Designing a minibinder against a NIPSNAP domain protein

How does a small helical protein grip a surface that mixes positive charges, negative charges and oily side chains? That is the problem posed by this site on a NIPSNAP domain-containing protein from Alphaproteobacteria, where helices, strands and loops meet. Any polar group that a binder covers gives up water and needs a new partner in return.

Target sequence: MIFDHRTYTAVPNKLQTFLDLYEKEGLPMQRHYLGEPFGFFQSHIGDLFRTVHLWKFDSLADREARRGAMEADPNWTAYRQRVVEASVLTDMRNQILKPVSFFEVK

Starting minibinder: SGALLRAARAEIERKADQMEPKYRRYYLSQVRAAEPLIRVALEEDGPMSPEEFEEELVAGIHSVAEAVESRIEIARQDQ

Backbone model:
Amino acid sequence: MIFDHRTYTAVPNKLQTFLDLYEKEGLPMQRHYLGEPFGFFQSHIGDLFRTVHLWKFDSLADREARRGAMEADPNWTAYRQRVVEASVLTDMRNQILKPVSFFEVK
Amino acid sequence: SGALLRAARAEIERKADQMEPKYRRYYLSQVRAAEPLIRVALEEDGPMSPEEFEEELVAGIHSVAEAVESRIEIARQDQ
Repeated sequence: MIFDHRTYTAVPNKLQTFLDLYEKEGLPMQRHYLGEPFGFFQSHIGDLFRTVHLWKFDSLADREARRGAMEADPNWTAYRQRVVEASVLTDMRNQILKPVSFFEVK
Repeated sequence: SGALLRAARAEIERKADQMEPKYRRYYLSQVRAAEPLIRVALEEDGPMSPEEFEEELVAGIHSVAEAVESRIEIARQDQ
């Protein structure tokens, strides 16, 4: 199993604007195609204006199949276009993680 | 053997050819550099069939390409 650890950096003071748009229009799409997220967080102390999303998949091929189905949905394309037009983000990074051998993921 | 990987590399080249020159260079540099690193990571995961390995490698390449495309899309909004 693997985790897609995604970090979005927002324009200063526009993180809530991104989160509101995401909650309304992006997250329902992701729940339908990807299932429930493993975790959703926003920065509290340290590097600010960031949100962190964790998605669990069985494999990279599983991730590609499920995200591919979502990305083929025109509602997802429309959501992404609204995010671009809102100009609320300055960066996006992701990292594919695997559990270490000595820690059991629940 | 290798057909999915060759198709993935060709698709990356086709997408790159549709980009402005500065983004094309950045895109190719990031995606091409990722392939050998993904390969090493998958080899460390333990035994896979050759078919499973190729599927995971291609999916890994596509995951990096997607991330780079998203960063390019964000960067274009500053213009």

The variants below form a ranked series. Each round mutates the reference, the best design so far, and is compared with it. Every outcome is computed from a predicted structure, and nothing is measured. Target residues are always labelled as such, and all others belong to the binder.

1. Glutamate 43 to leucine, glycine 60 to alanine and histidine 62 to arginine together underperform in silico. In the reference, Glu43 has no steady partner, Gly60 grazes target Leu60, and His62 rests against target Glu64 and hydrogen-bonds to it. The variant cannot be placed reliably on the target. Losing the histidine or crowding the leucine could be responsible, but this round cannot separate the mutations.

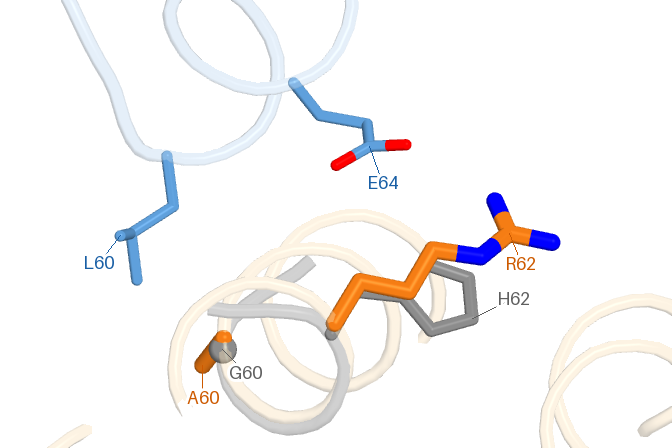
Histidine 62 to arginine and glycine 60 to alanine, with old side chains in gray, new ones in orange, and target Leu60 and Glu64 in blue. These views use one predicted model apiece and draw its polar contacts as dashes; the text goes by what most predictions agree on, which may be fewer bonds.

2. With arginine 71 to alanine, the modelled interface deteriorates. Arg71 lies against target Met92 and Arg93, whereas the alanine variant has no dependable binding mode. The long side chain's packing seems to be worth the cost of a neighbouring positive charge.

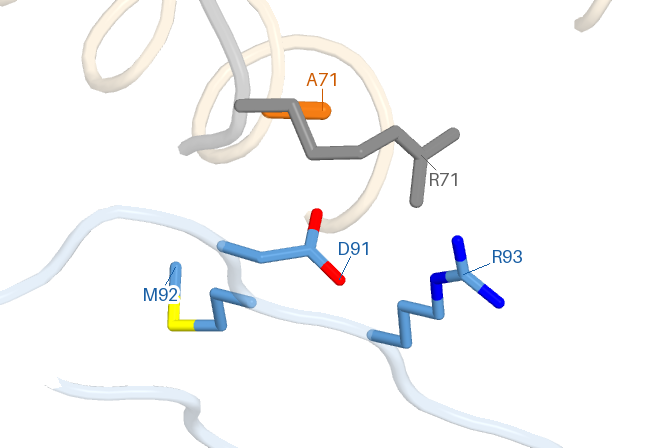
Arginine 71 to alanine, beside target Asp91, Met92 and Arg93.

3. Serine 63 to phenylalanine outperforms in silico and becomes the reference. Ser63, on helix 3, only brushes target Arg63, Asn94 and Ile96. Phe63 packs against these and target Gln95, suggesting that its broad ring fills space that serine leaves empty.

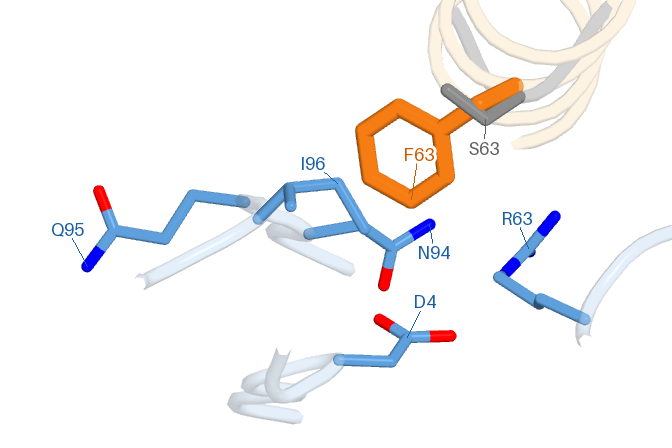
Serine 63 to phenylalanine, among target Asp4, Arg63, Asn94, Gln95 and Ile96.

4. Glutamate 56 to methionine underperforms in silico. Glu56 hydrogen-bonds to target Ser59 and to the backbone of target Leu60 and Ala61, at the start of a helix. Such sites typically expose amide groups that welcome a carboxylate. Methionine offers length without that chemistry, which may be why its variant's placement is uncertain.

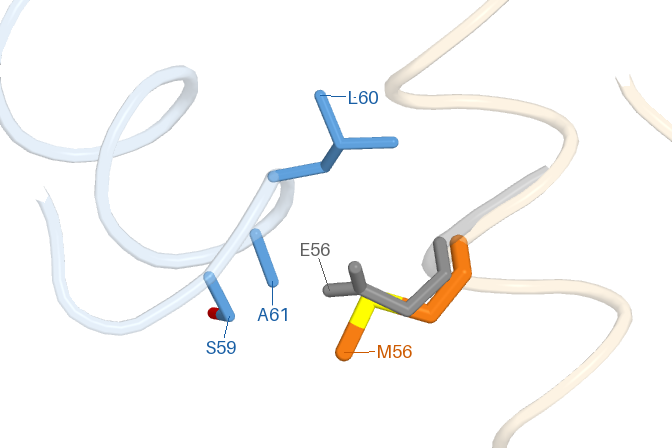
Glutamate 56 to methionine, near target Ser59, Leu60 and Ala61.

5. With glutamate 56 to arginine, the modelled interface deteriorates sharply. No trustworthy arrangement emerges. A bulky, positive hydrogen-bond donor is probably a poor match for the partial positive charge at the start of the target's helix.

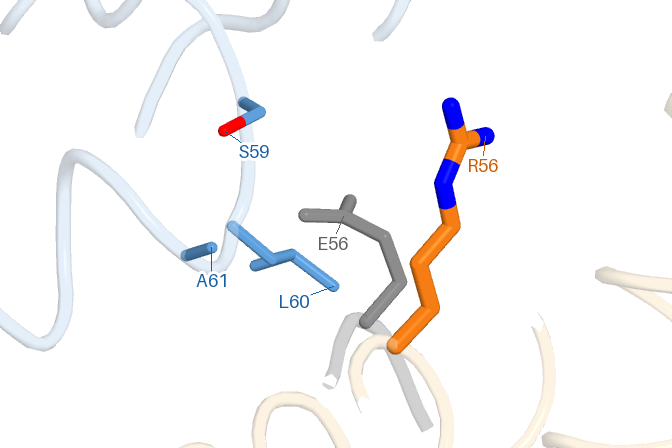
Glutamate 56 to arginine, near target Ser59, Leu60 and Ala61.

6. Glutamate 55 to arginine comes with aspartate 78 to asparagine, and the modelled interface improves, so both are kept. Glu55 only skims target Ala61, and Arg55, Asp78 and Asn78 make no lasting contact. The binder becomes less negative, but the contacts do not explain the gain.

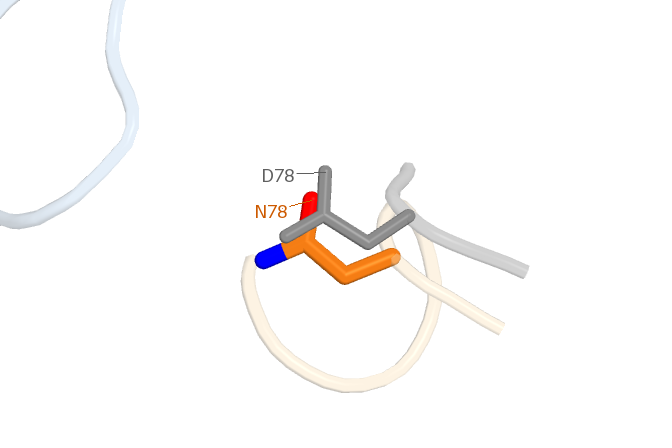
Aspartate 78 to asparagine, with no target residue close enough to draw.

7. Glutamate 44 to aspartate, paired with glutamate 56 to asparagine, underperforms in silico. Asp44, on helix 2, turns a glancing contact with target Lys98 into a salt bridge. Asn56 still bonds to the backbone of target Leu60 and Ala61, but loses the hydrogen bond to target Ser59 and the surrounding packing. Those losses plausibly outweigh the new bridge.

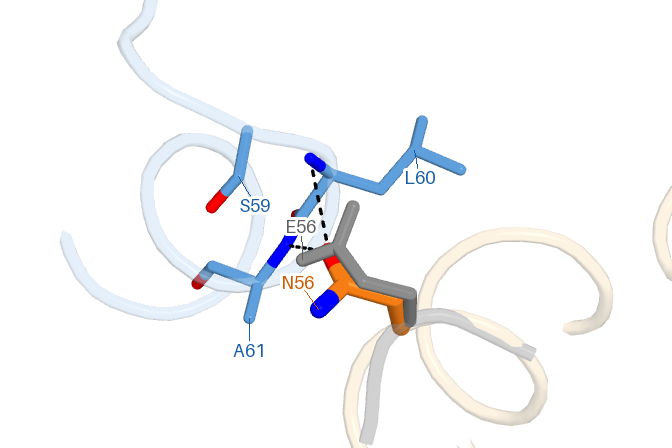
Glutamate 56 to asparagine, beside target Ser59, Leu60 and Ala61.

8. Alanine 67 to glycine outperforms by a wide margin in silico and is carried forward. Ala67 lightly touches target Asn94, and Gly67 just brushes target Met92 and Asn94. The gains appear nearby: Phe63 adds packing on target Asp4 and a backbone hydrogen bond to target Asn94, while Glu66 adds a salt bridge to target Arg6. Removing a methyl group may let helix 3 settle closer to the target's strands.

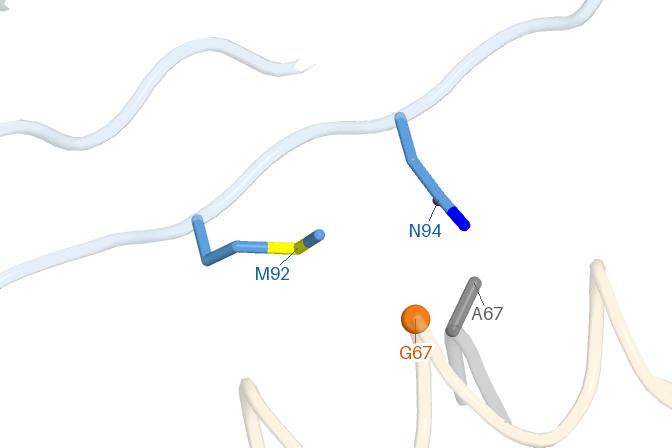
Alanine 67 to glycine, facing target Met92 and Asn94.

9. Under glutamate 56 to isoleucine, glycine 67 to valine and isoleucine 74 to leucine, the modelled interface deteriorates severely. The variant finds no reliable position. It gives up the Glu56 carboxylate, puts bulk at position 67, and reshapes the side chain that lies on target Leu89, Thr90 and Asp91. Any of these could contribute.

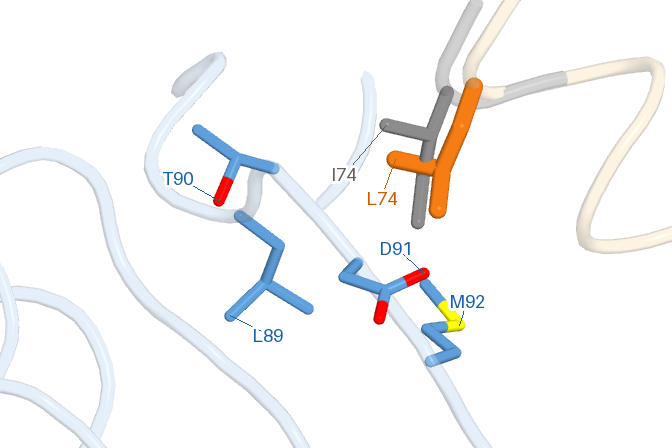
Isoleucine 74 to leucine, with target Leu89, Thr90, Asp91 and Met92.

10. Glutamate 56 to methionine plus phenylalanine 63 to asparagine greatly underperforms in silico. Met56 rests on target Leu60 and Ala61 without glutamate's hydrogen bonds. Asn63 hydrogen-bonds to target Arg63 and Asn94, but its packing shrinks to target Arg63 and Ile96. The pair seems to put an oily group where a polar one fits, and the reverse.

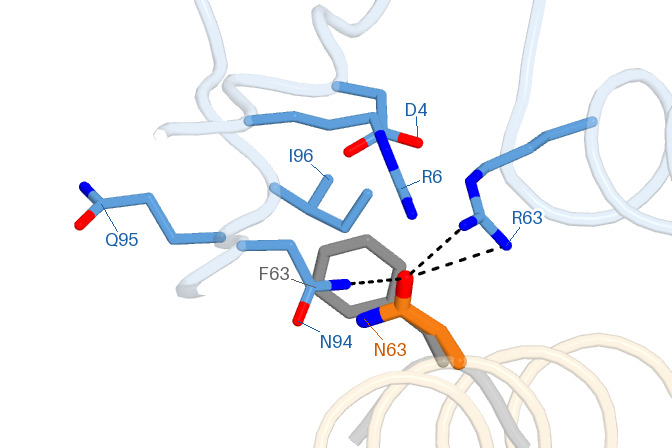
Phenylalanine 63 to asparagine, among target Asp4, Arg6, Arg63, Asn94, Gln95 and Ile96.

11. Combine glutamate 56 to glycine, valine 58 to leucine and glutamate 66 to leucine, and the modelled interface deteriorates steeply. In the reference, Val58 hardly reaches target Glu64, while Glu66 forms salt bridges with target Arg6, Arg63 and Arg67. The variant has no convincing placement, probably because both acidic anchors are gone.

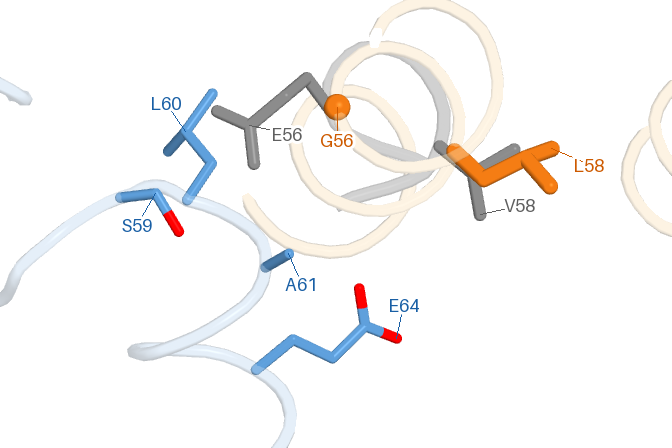
Glutamate 56 to glycine and valine 58 to leucine, near target Ser59, Leu60, Ala61 and Glu64.

12. Alanine 59 to valine underperforms heavily in silico. Both residues sit against target Leu60 and Glu64, but with valine, Glu56 loses its hydrogen bond to target Ser59 and its bonding and packing with target Leu60. The branched side chain appears to wedge this region apart. A new hydrogen bond from Asn78 to the backbone of target Leu89 does not compensate.

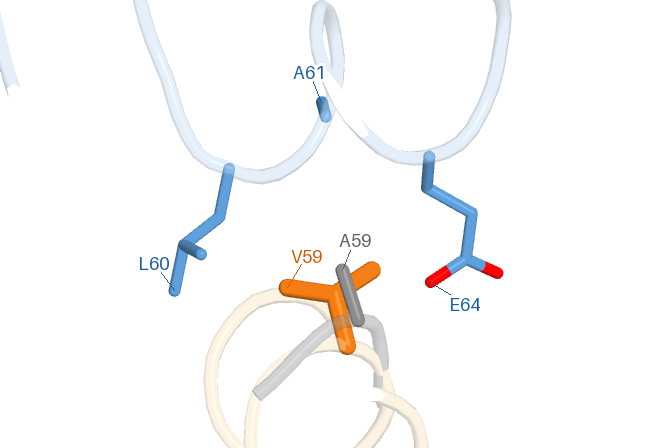
Alanine 59 to valine, beside target Leu60, Ala61 and Glu64.

13. With aspartate 45 to tryptophan, glutamate 56 to isoleucine and valine 58 to lysine, the modelled interface deteriorates greatly. The mutations remove the acid that pairs with target Lys98, along with the Glu56 carboxylate, and both losses are plausible causes. The placement is too uncertain to say whether Lys58 reaches target Glu64.

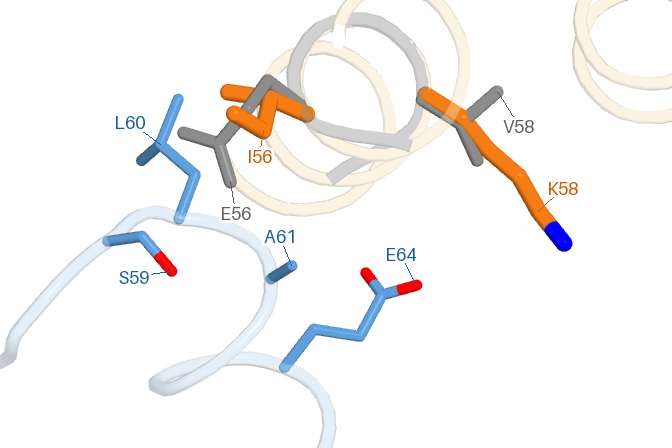
Glutamate 56 to isoleucine and valine 58 to lysine, with the variant laid onto the earlier design's pose near target Ser59, Leu60, Ala61 and Glu64.

14. Aspartate 45 to alanine, isoleucine 74 to arginine and glutamine 77 to arginine together underperform by a large margin in silico. Arg74 forms a salt bridge with target Asp91 but sits near the like charge of target Arg93. Ala45 loses target Lys98, and Arg77 loses target Val84. The binder shifts and sheds the contacts gained in round 8, so the damage seems to spread along the helix.

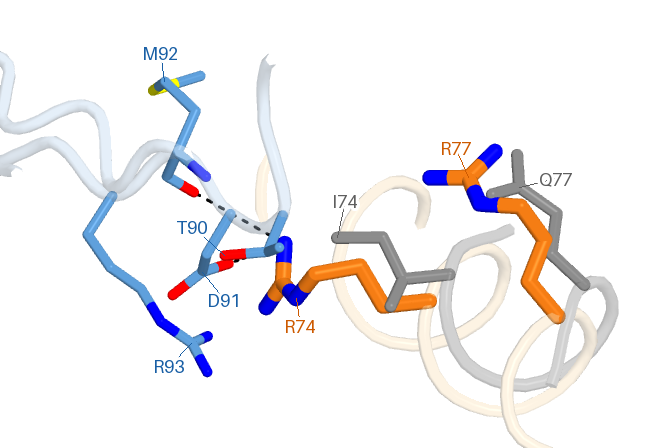
Isoleucine 74 to arginine and glutamine 77 to arginine, with the old binder laid onto the new pose near target Thr90, Asp91, Met92 and Arg93.

15. With valine 31 to isoleucine, valine 58 to arginine and glutamine 77 to alanine, the modelled interface improves, giving a new reference. Arg58 forms a salt bridge with target Glu64, which valine only grazed, though His62 stops packing there. Ala77 trades packing on target Val84 for light contact with target Val84 and Ser87, and Asn78 gains a hydrogen bond to the backbone of target Leu89. Position 31 has no steady contact either way. The salt bridge is a plausible contributor, but no mutation is tested alone.

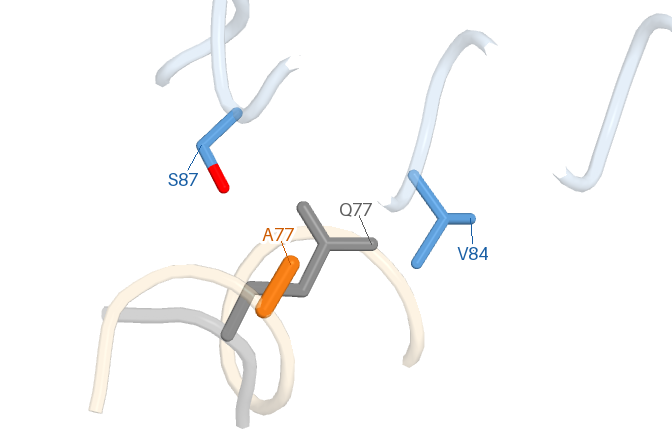
Glutamine 77 to alanine, near target Val84 and Ser87.

16. Glutamate 66 to histidine with arginine 71 to tyrosine underperforms severely in silico. His66 loses the salt bridges to the target's arginine cluster and merely brushes target Glu71. Tyr71 only skims target Asp91, whereas Arg71 packs against target Met92 and Arg93 and hydrogen-bonds to the methionine's backbone. Phe63 also loses its backbone hydrogen bond, while His62 regains its packing. Relieving like-charge contacts at both positions apparently cannot repay the losses.

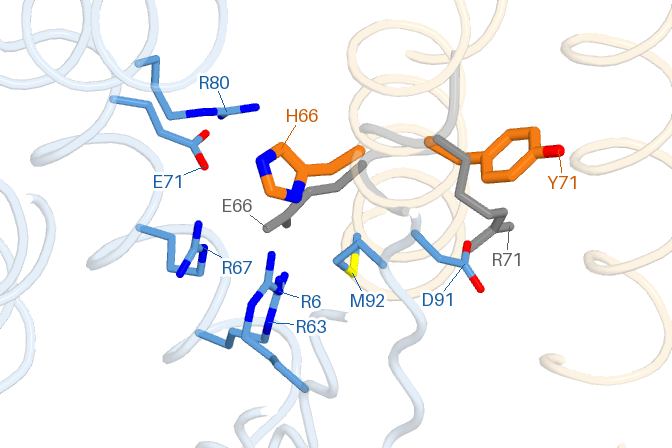
Glutamate 66 to histidine and arginine 71 to tyrosine, with target Arg6, Arg63, Arg67, Glu71, Arg80, Asp91 and Met92.

The best design overall comes from round 15 and carries Ile31, Arg55, Arg58, Phe63, Gly67, Ala77 and Asn78. It far outperforms the start in silico, and its interface is predicted with confidence.

Final sequence: SGALLRAARAEIERKADQMEPKYRRYYLSQIRAAEPLIRVALEEDGPMSPEEFERELRAGIHFVAEGVESRIEIARANQ

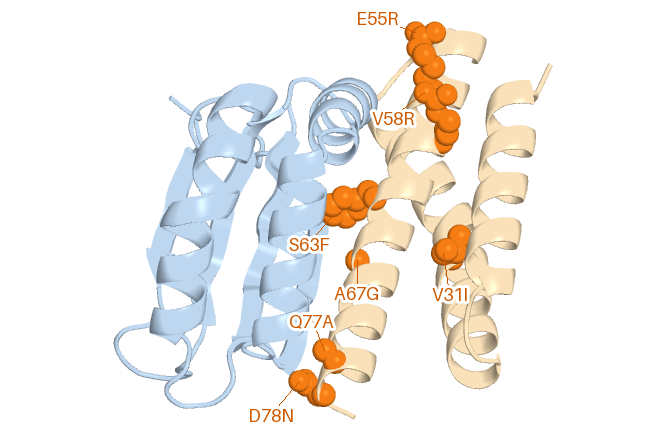
The whole final complex, with the target in pale blue, the binder in pale orange, and side chains that differ from the start as orange spheres.

What does this target want? The predictions favor a closely seated helix 3 with well-placed acids: Glu56 at the helix start beside target Ser59, and Glu66 among target Arg6, Arg63 and Arg67. They also favor an aromatic ring at 63, small residues at 59 and 67 (alanine and glycine), and the long Arg71 against target Met92.

Other contacts support the model, though none is tested in isolation. Asp45 pairs with target Lys98, Glu73 with target Arg80, and Arg58 and His62 with target Glu64. Ile74 covers target Leu89 to Asp91, and Asn78 bonds to the backbone there.

The predictions argue against replacing Glu56, enlarging Ala59 or trimming Arg71. Combined mutations also caution against removing the charge at 66 or adding bulk at 67. On this surface, leaving room appears to matter as much as adding contacts.